Fitting a nanobody to the toxin RelE

This site on RelE, an addiction module toxin from Alphaproteobacteria, mixes two kinds of chemistry. Its helices carry arginines, lysines and acidic residues, which are costly to pull out of water, alongside leucines and isoleucines, which favor burial. A binder has to cover the greasy parts without stranding the charges.

Every structure and effect described here was computed from predicted complexes, and none was measured.

The target sequence: MQTVIETAHFLRRADASGMTEADRAALVTMIARHPDAGDVIAGTGGVRKVRFGAEGRGKSGSHRVITFFTGPDLPVFLITIYSKGEKANLSKAERNDLAKLTKILVETYRAKVRPLRAVE

The starting nanobody: EVQLLESGGGLVQPGGSLRLSCAASGFDSILYGISWVRQAPGKGPEWVSGIEGFGSDTYYADSVKGRFTISRDNSKNTLYLQMNSLRAEDTAVYYCAREHLFSSSGAFDYRGQGTLVTVSS

Here is the predicted structure of the unmutated complex.
Amino acid sequence: MQTVIETAHFLRRADASGMTEADRAALVTMIARHPDAGDVIAGTGGVRKVRFGAEGRGKSGSHRVITFFTGPDLPVFLITIYSKGEKANLSKAERNDLAKLTKILVETYRAKVRPLRAVE
Amino acid sequence: EVQLLESGGGLVQPGGSLRLSCAASGFDSILYGISWVRQAPGKGPEWVSGIEGFGSDTYYADSVKGRFTISRDNSKNTLYLQMNSLRAEDTAVYYCAREHLFSSSGAFDYRGQGTLVTVSS
């Protein structure tokens, strides 16, 4: 299983989208087991769109989860979520913002995980 | 260096309006969630309003819904809080605060010095 990190933005969006705690736990478990799930979004540096069905109400694929997975050395980041009816696709501006955000996430996480011993 | 600079506070009568500004520097504010938090004299901090980085959704505490509006001008890297129908209980120092990227609790990693809003007749 891969480590999954929920960003603050994702958590607020999940609450706003009506996800229960059980829905979030199921999503995290699914992504941890299948970190490469979903379709790569072009021009984002490896961001993926994952279809996820929240429990109840016949909602197969009711949500779209935006994830970032670079490989086994880094966790999978849950960046945001939106409902199927909210939007069909991310705008070009949103895709450009994602490309900027992914670079920041990698640099920020690597700085926390690998302290520089050679730096005085 | 990451900095947040609040401005626009002052003395206003009940029922009046003010617009607060939060000028961000050292980071791209479109990429982070940013909130207004207020602290009345002798009280603990109270979350007021927030705007998401990605997607730009907005959120409000129940105490300010319908009266306050948060917005962002990306060209100026600046956030605003429009405060209407002000009441004495809105008297506080208002801070803008940036959400930590990795916090599961929505904790803040930077805040400004604050701007004082006094609502008094």

Residues are numbered sequentially along each chain, without an antibody numbering scheme. Each design was made from, and compared with, the best one so far, called the parent.

The first design, p.Glu52Tyr in CDR2, left the modelled interaction about as strong as before. Glutamate had hydrogen-bonded to target His9 and formed a salt bridge with target Arg12. Tyrosine lay against both and hydrogen-bonded to the arginine, which may have offset the lost bonds.

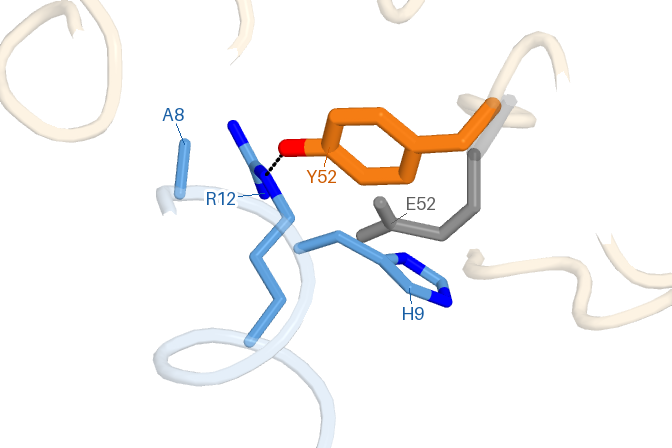
The p.Glu52Tyr site, with the old side chain in gray, the new one in orange, and target Ala8, His9 and Arg12 in blue. Here and below, any dashes link polar atoms that lie close in one sampled model; only those that persist from model to model count as bonds in the text.

Next door, p.Gly53Met was predicted to strengthen binding greatly and became the parent. Glycine had no stable contact, whereas methionine rested against target His9, which binder Phe54 stopped touching. The flexible, nonpolar side chain probably filled unused space.

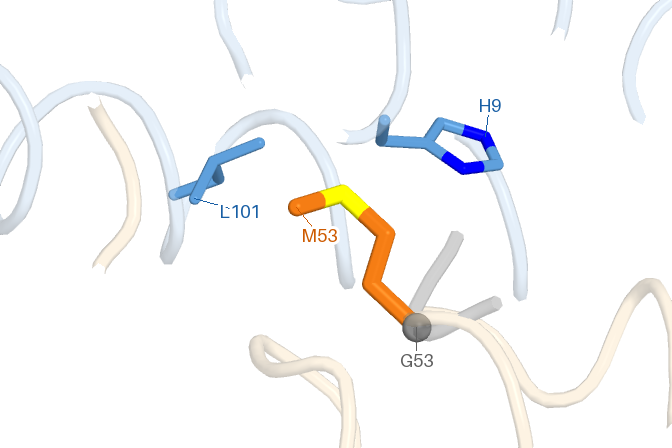
The p.Gly53Met site with target His9 and Leu101.

With p.Glu52Asp/p.Phe102Leu, the modelled interaction got much weaker. The binder shifted, and aspartate lacked glutamate's bonds to target His9 and Arg12. In CDR3, phenylalanine had covered target Ile5, Phe77, Leu105, Thr108 and Tyr109, of which leucine reached only the two aromatics. Either loss could have been responsible.

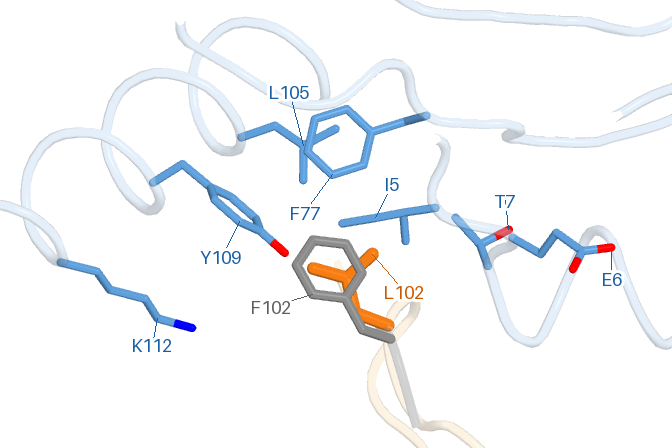
The p.Phe102Leu site with target Ile5, Phe77, Leu105 and Tyr109.

The pair p.Phe54Tyr/p.Asp57Trp weakened predicted binding. In a shifted pose, binder residue 54 left target Asp97, Leu98 and Leu101 for Lys100. Tryptophan reached target Thr80, Leu90, Glu94 and Leu98, but aspartate's salt bridge to target Arg13 was gone. The added bulk apparently did not repay these losses.

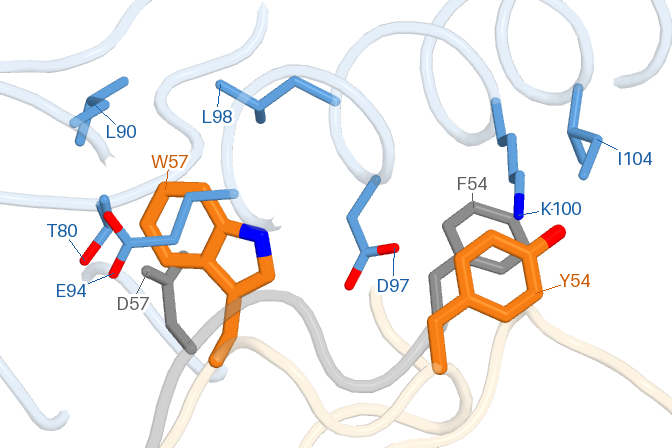
The p.Phe54Tyr/p.Asp57Trp sites with target Thr80, Leu90, Leu98 and Lys100, the old binder overlaid on the new pose.

In CDR3, p.Ser105Trp made no appreciable difference to predicted binding. Serine had no regular partner, while tryptophan lay against target Thr108, Tyr109 and Lys112. The contacts do not explain why this brought no gain.

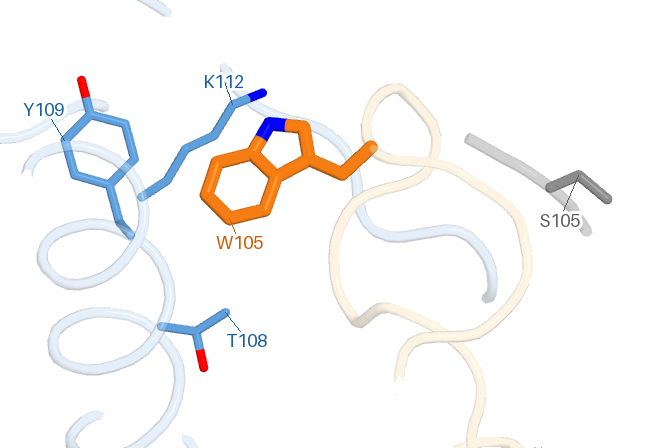
The p.Ser105Trp site with target Thr108, Tyr109 and Lys112, the old binder overlaid on the new pose.

The mutation p.Glu52His was predicted to weaken binding. Histidine still touched target His9 and Arg12 but bonded to neither, and the pose shifted. Since the tolerated tyrosine had kept a hydrogen bond to that arginine, a polar link there seemed to matter.

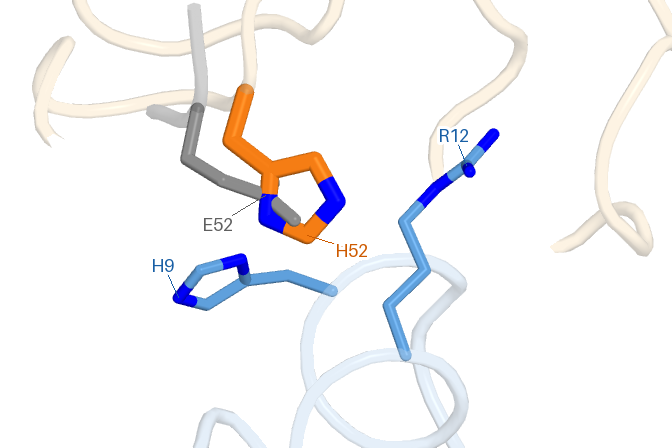
The p.Glu52His site with target His9 and Arg12.

After p.Phe102Lys, the modelled interaction was far weaker, and the binder could not be placed reliably. Phenylalanine had occupied the hydrophobic patch around target Ile5, Phe77 and Leu105, where burying a charge would probably be expensive.

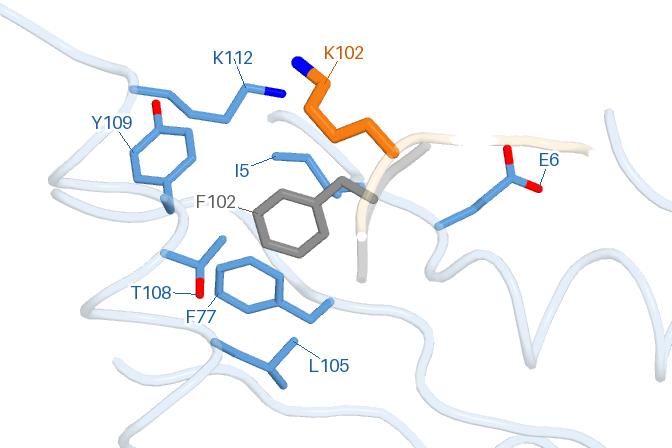
The p.Phe102Lys variant overlaid on the parent's pose, with target Ile5, Phe77, Leu105 and Tyr109.

Combining p.Ser56His/p.Glu99Trp sharply weakened predicted binding and left the pose uncertain. Serine had only grazed target His9, while glutamate had touched target Ala8 and paired with Arg12. Losing that salt bridge is a plausible cause, though neither mutation was tested alone.

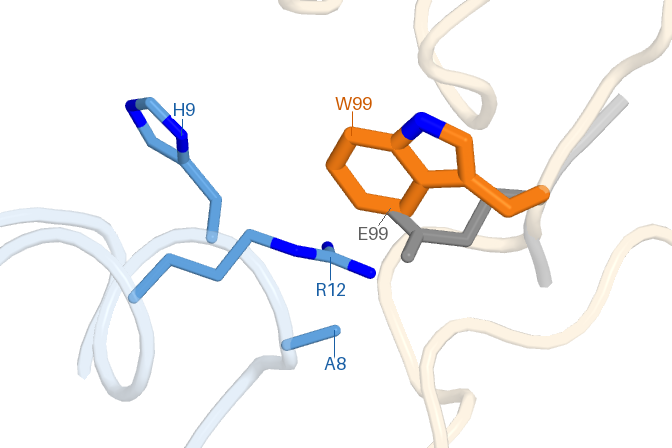
The p.Glu99Trp site with target Ala8, His9 and Arg12.

For p.Phe54Tyr/p.Leu101Gln, the prediction was much weaker binding, with no dependable pose. Binder Phe54 had sat against target Asp97, Leu98 and Leu101, and the binder's own Leu101 had shared a backbone hydrogen bond with target Ala8. Both replacements added polarity, perhaps unwelcome here, but their effects could not be separated.

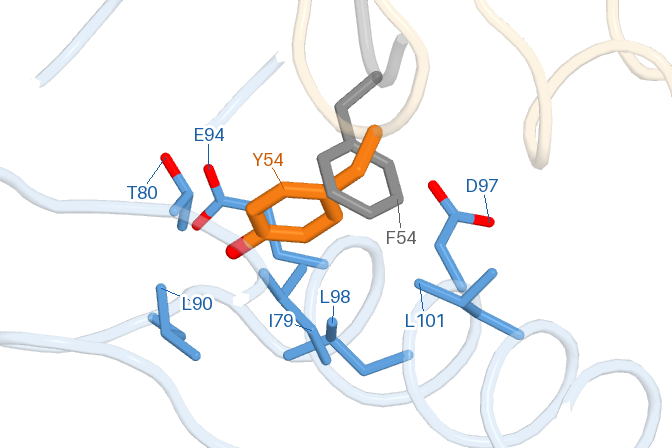
The p.Phe54Tyr site with target Glu94, Asp97, Leu98 and Leu101.

The design p.Glu99Thr/p.Phe102Leu made the modelled interaction weaker. Threonine lost glutamate's salt bridge to target Arg12 and found no new partner. Leucine kept target Phe77, Leu105 and Tyr109 but not Ile5 or Thr108, and the pose shifted. Both mutations may have contributed.

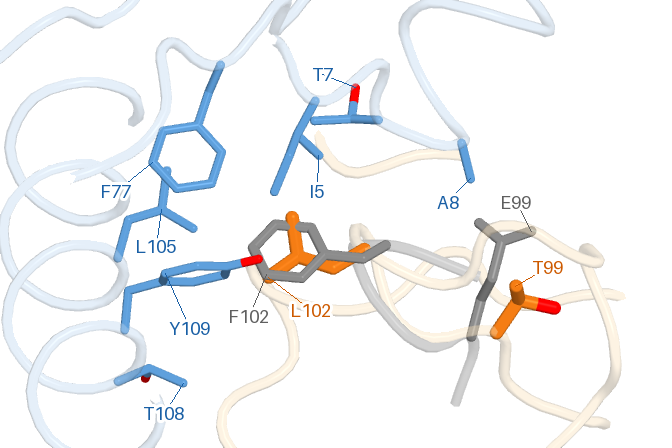
The p.Glu99Thr/p.Phe102Leu sites with target Ala8, Phe77, Leu105 and Tyr109.

With p.Leu101Phe, predicted binding held about level. The backbone bond to target Ala8 survived, and the ring added contacts with target Leu101, Ile104, Leu105 and Thr108. However, the binder shifted and its Ile30 left target Asp97, possibly cancelling the benefit.

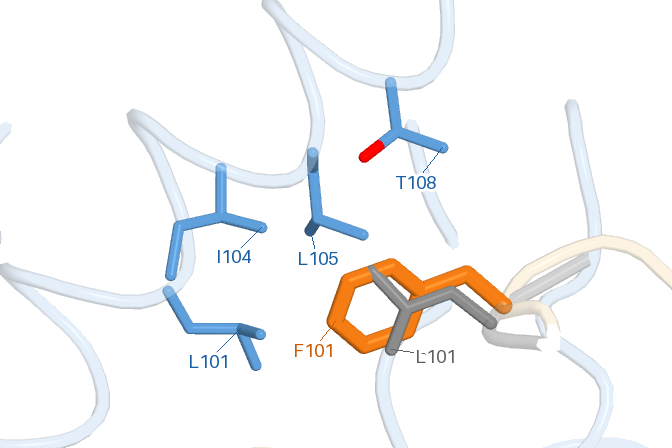
The p.Leu101Phe site with target Leu101, Ile104, Leu105 and Thr108.

The pair p.Gly55Phe/p.Phe102Gly strengthened the modelled interaction and was carried forward. Binder residue 55, previously without a stable contact, now set a ring against target Arg13, Thr80, Tyr82 and Lys87. Binder residue 102 gave up its broad hydrophobic contacts and made a backbone hydrogen bond to target Tyr109. As the pose shifted, binder Leu101 settled onto target Ile104 and Leu105, and binder Ser103 took over its backbone bond to target Ala8. This rearrangement may have compensated for the missing CDR3 ring, but the credit belongs to the two mutations together.

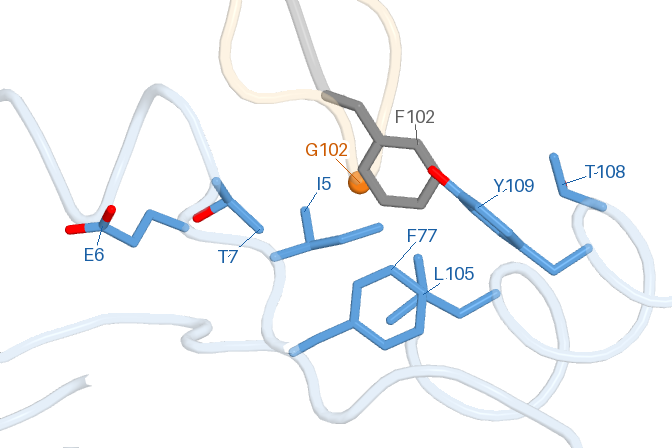
The p.Phe102Gly site with target Ile5, Phe77, Leu105 and Tyr109.

In CDR1, p.Leu31Asp was predicted to weaken binding severely, and no reliable pose emerged. Leucine had leaned on target Asp97, so the mutation probably brought two negative charges together.

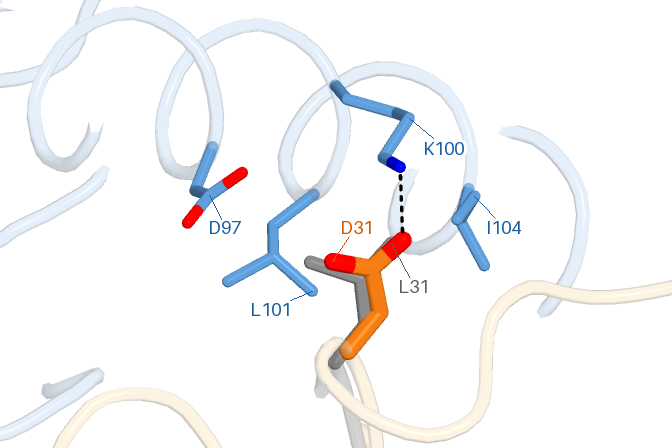
The p.Leu31Asp site with target Asp97, Lys100, Leu101 and Ile104.

The mutation p.Ser104Thr left the modelled interaction essentially unchanged. Serine's hydrogen bond to the backbone of target Glu6 gave way to glancing contacts with target residues 5 to 8 and Leu11, suggesting that this bond was dispensable.

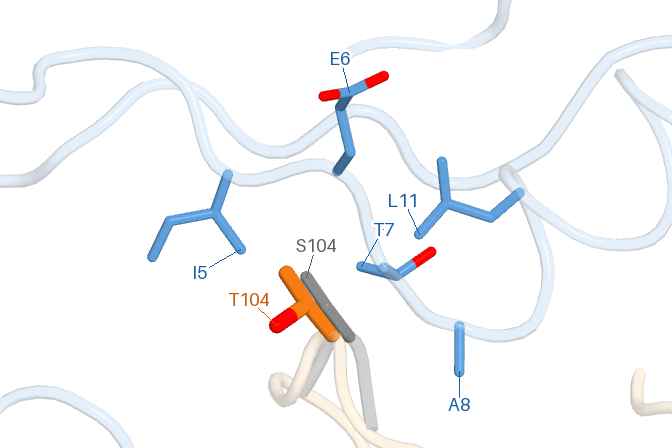
The p.Ser104Thr site with target Ile5, Glu6, Thr7, Ala8 and Leu11.

On its own, p.Glu52Asp made the modelled interaction stronger and became the parent. Aspartate no longer lay against target Arg12, yet kept both the salt bridge to it and the hydrogen bond to target His9. A shorter acid may make those bonds while giving up less flexibility. It had made neither when paired with p.Phe102Leu in an older parent, so context appeared to matter.

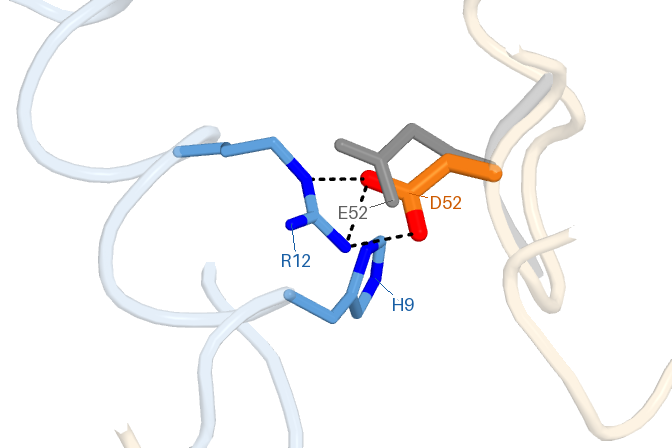
The p.Glu52Asp site with target His9 and Arg12.

With p.Gly55Phe already in the parent, p.Phe55Glu greatly weakened predicted binding. The ring's contacts with target Arg13, Thr80, Tyr82 and Lys87 vanished, the binder took a different pose, and glutamate found no lasting partner. Despite its positive charges, this patch seemed to prefer a broad nonpolar surface to an acid.

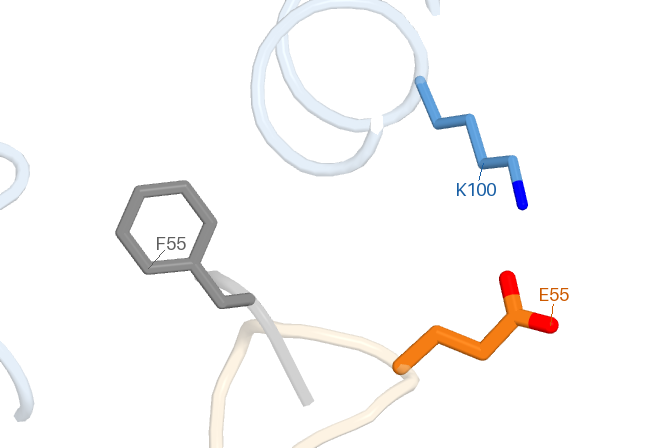
The p.Phe55Glu site with target Lys100, the old binder overlaid on the new pose.

The design p.Asp52Glu/p.Gly102Gln gave a much weaker modelled interaction. Glutamate kept the bonds to target His9 and Arg12, although it undid the earlier favorable shortening. Where glycine had skimmed the hydrophobic patch, glutamine touched target Thr108 and Tyr109 and hydrogen-bonded to Lys112, while binder Ser104 lost its bond to target Glu6. These contacts do not account for so large a drop.

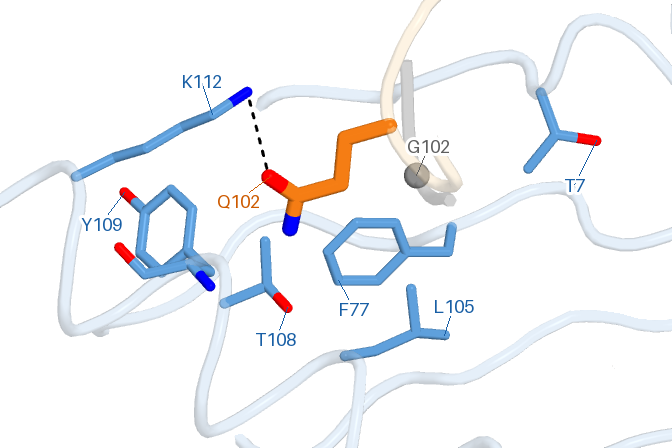
The p.Gly102Gln site with target Phe77, Thr108, Tyr109 and Lys112.

The best design overall carried p.Glu52Asp/p.Gly53Met/p.Gly55Phe/p.Phe102Gly. It was predicted to bind far more strongly than the starting nanobody, with a confidently modelled interface.

Its sequence: EVQLLESGGGLVQPGGSLRLSCAASGFDSILYGISWVRQAPGKGPEWVSGIDMFFSDTYYADSVKGRFTISRDNSKNTLYLQMNSLRAEDTAVYYCAREHLGSSSGAFDYRGQGTLVTVSS

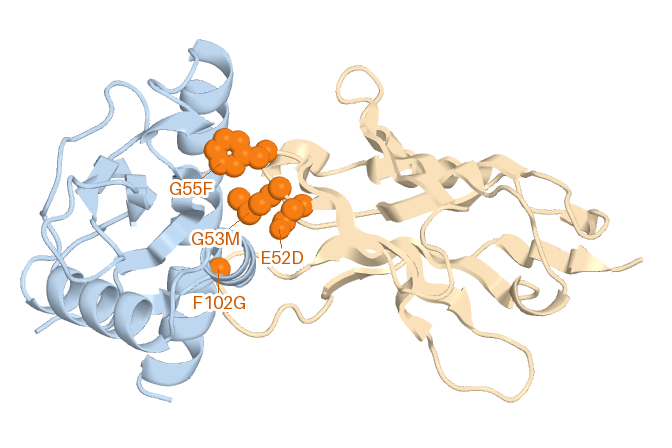
The final complex, with the target in pale blue, the binder in pale orange, and side chains that differ from the start as orange spheres.

The predictions favored a CDR2 that combined paired charges with nonpolar packing. At binder position 52, aspartate did best, bonding to target His9 and Arg12, while binder Glu99 and Asp57 paired with target Arg12 and Arg13, respectively. Binder Met53, the largest gain from a single mutation, covered target His9 and Leu101. Binder Phe54 lay along target Glu94, Asp97 and Leu98, and binder Phe55 occupied the patch around target Tyr82.

In the other loops, the predictions favored leucine at binder position 31, leucine or phenylalanine at 101, and a CDR3 backbone hydrogen bond to target Ala8. Binder position 102 suited phenylalanine, or glycine when accompanied by Phe55. The changes to avoid were acids at binder positions 31 and 55, lysine at 102, and the loss of polar links to the target's arginines. Enlarging CDR3 side chains at 101 or 105 added contacts without strengthening predicted binding.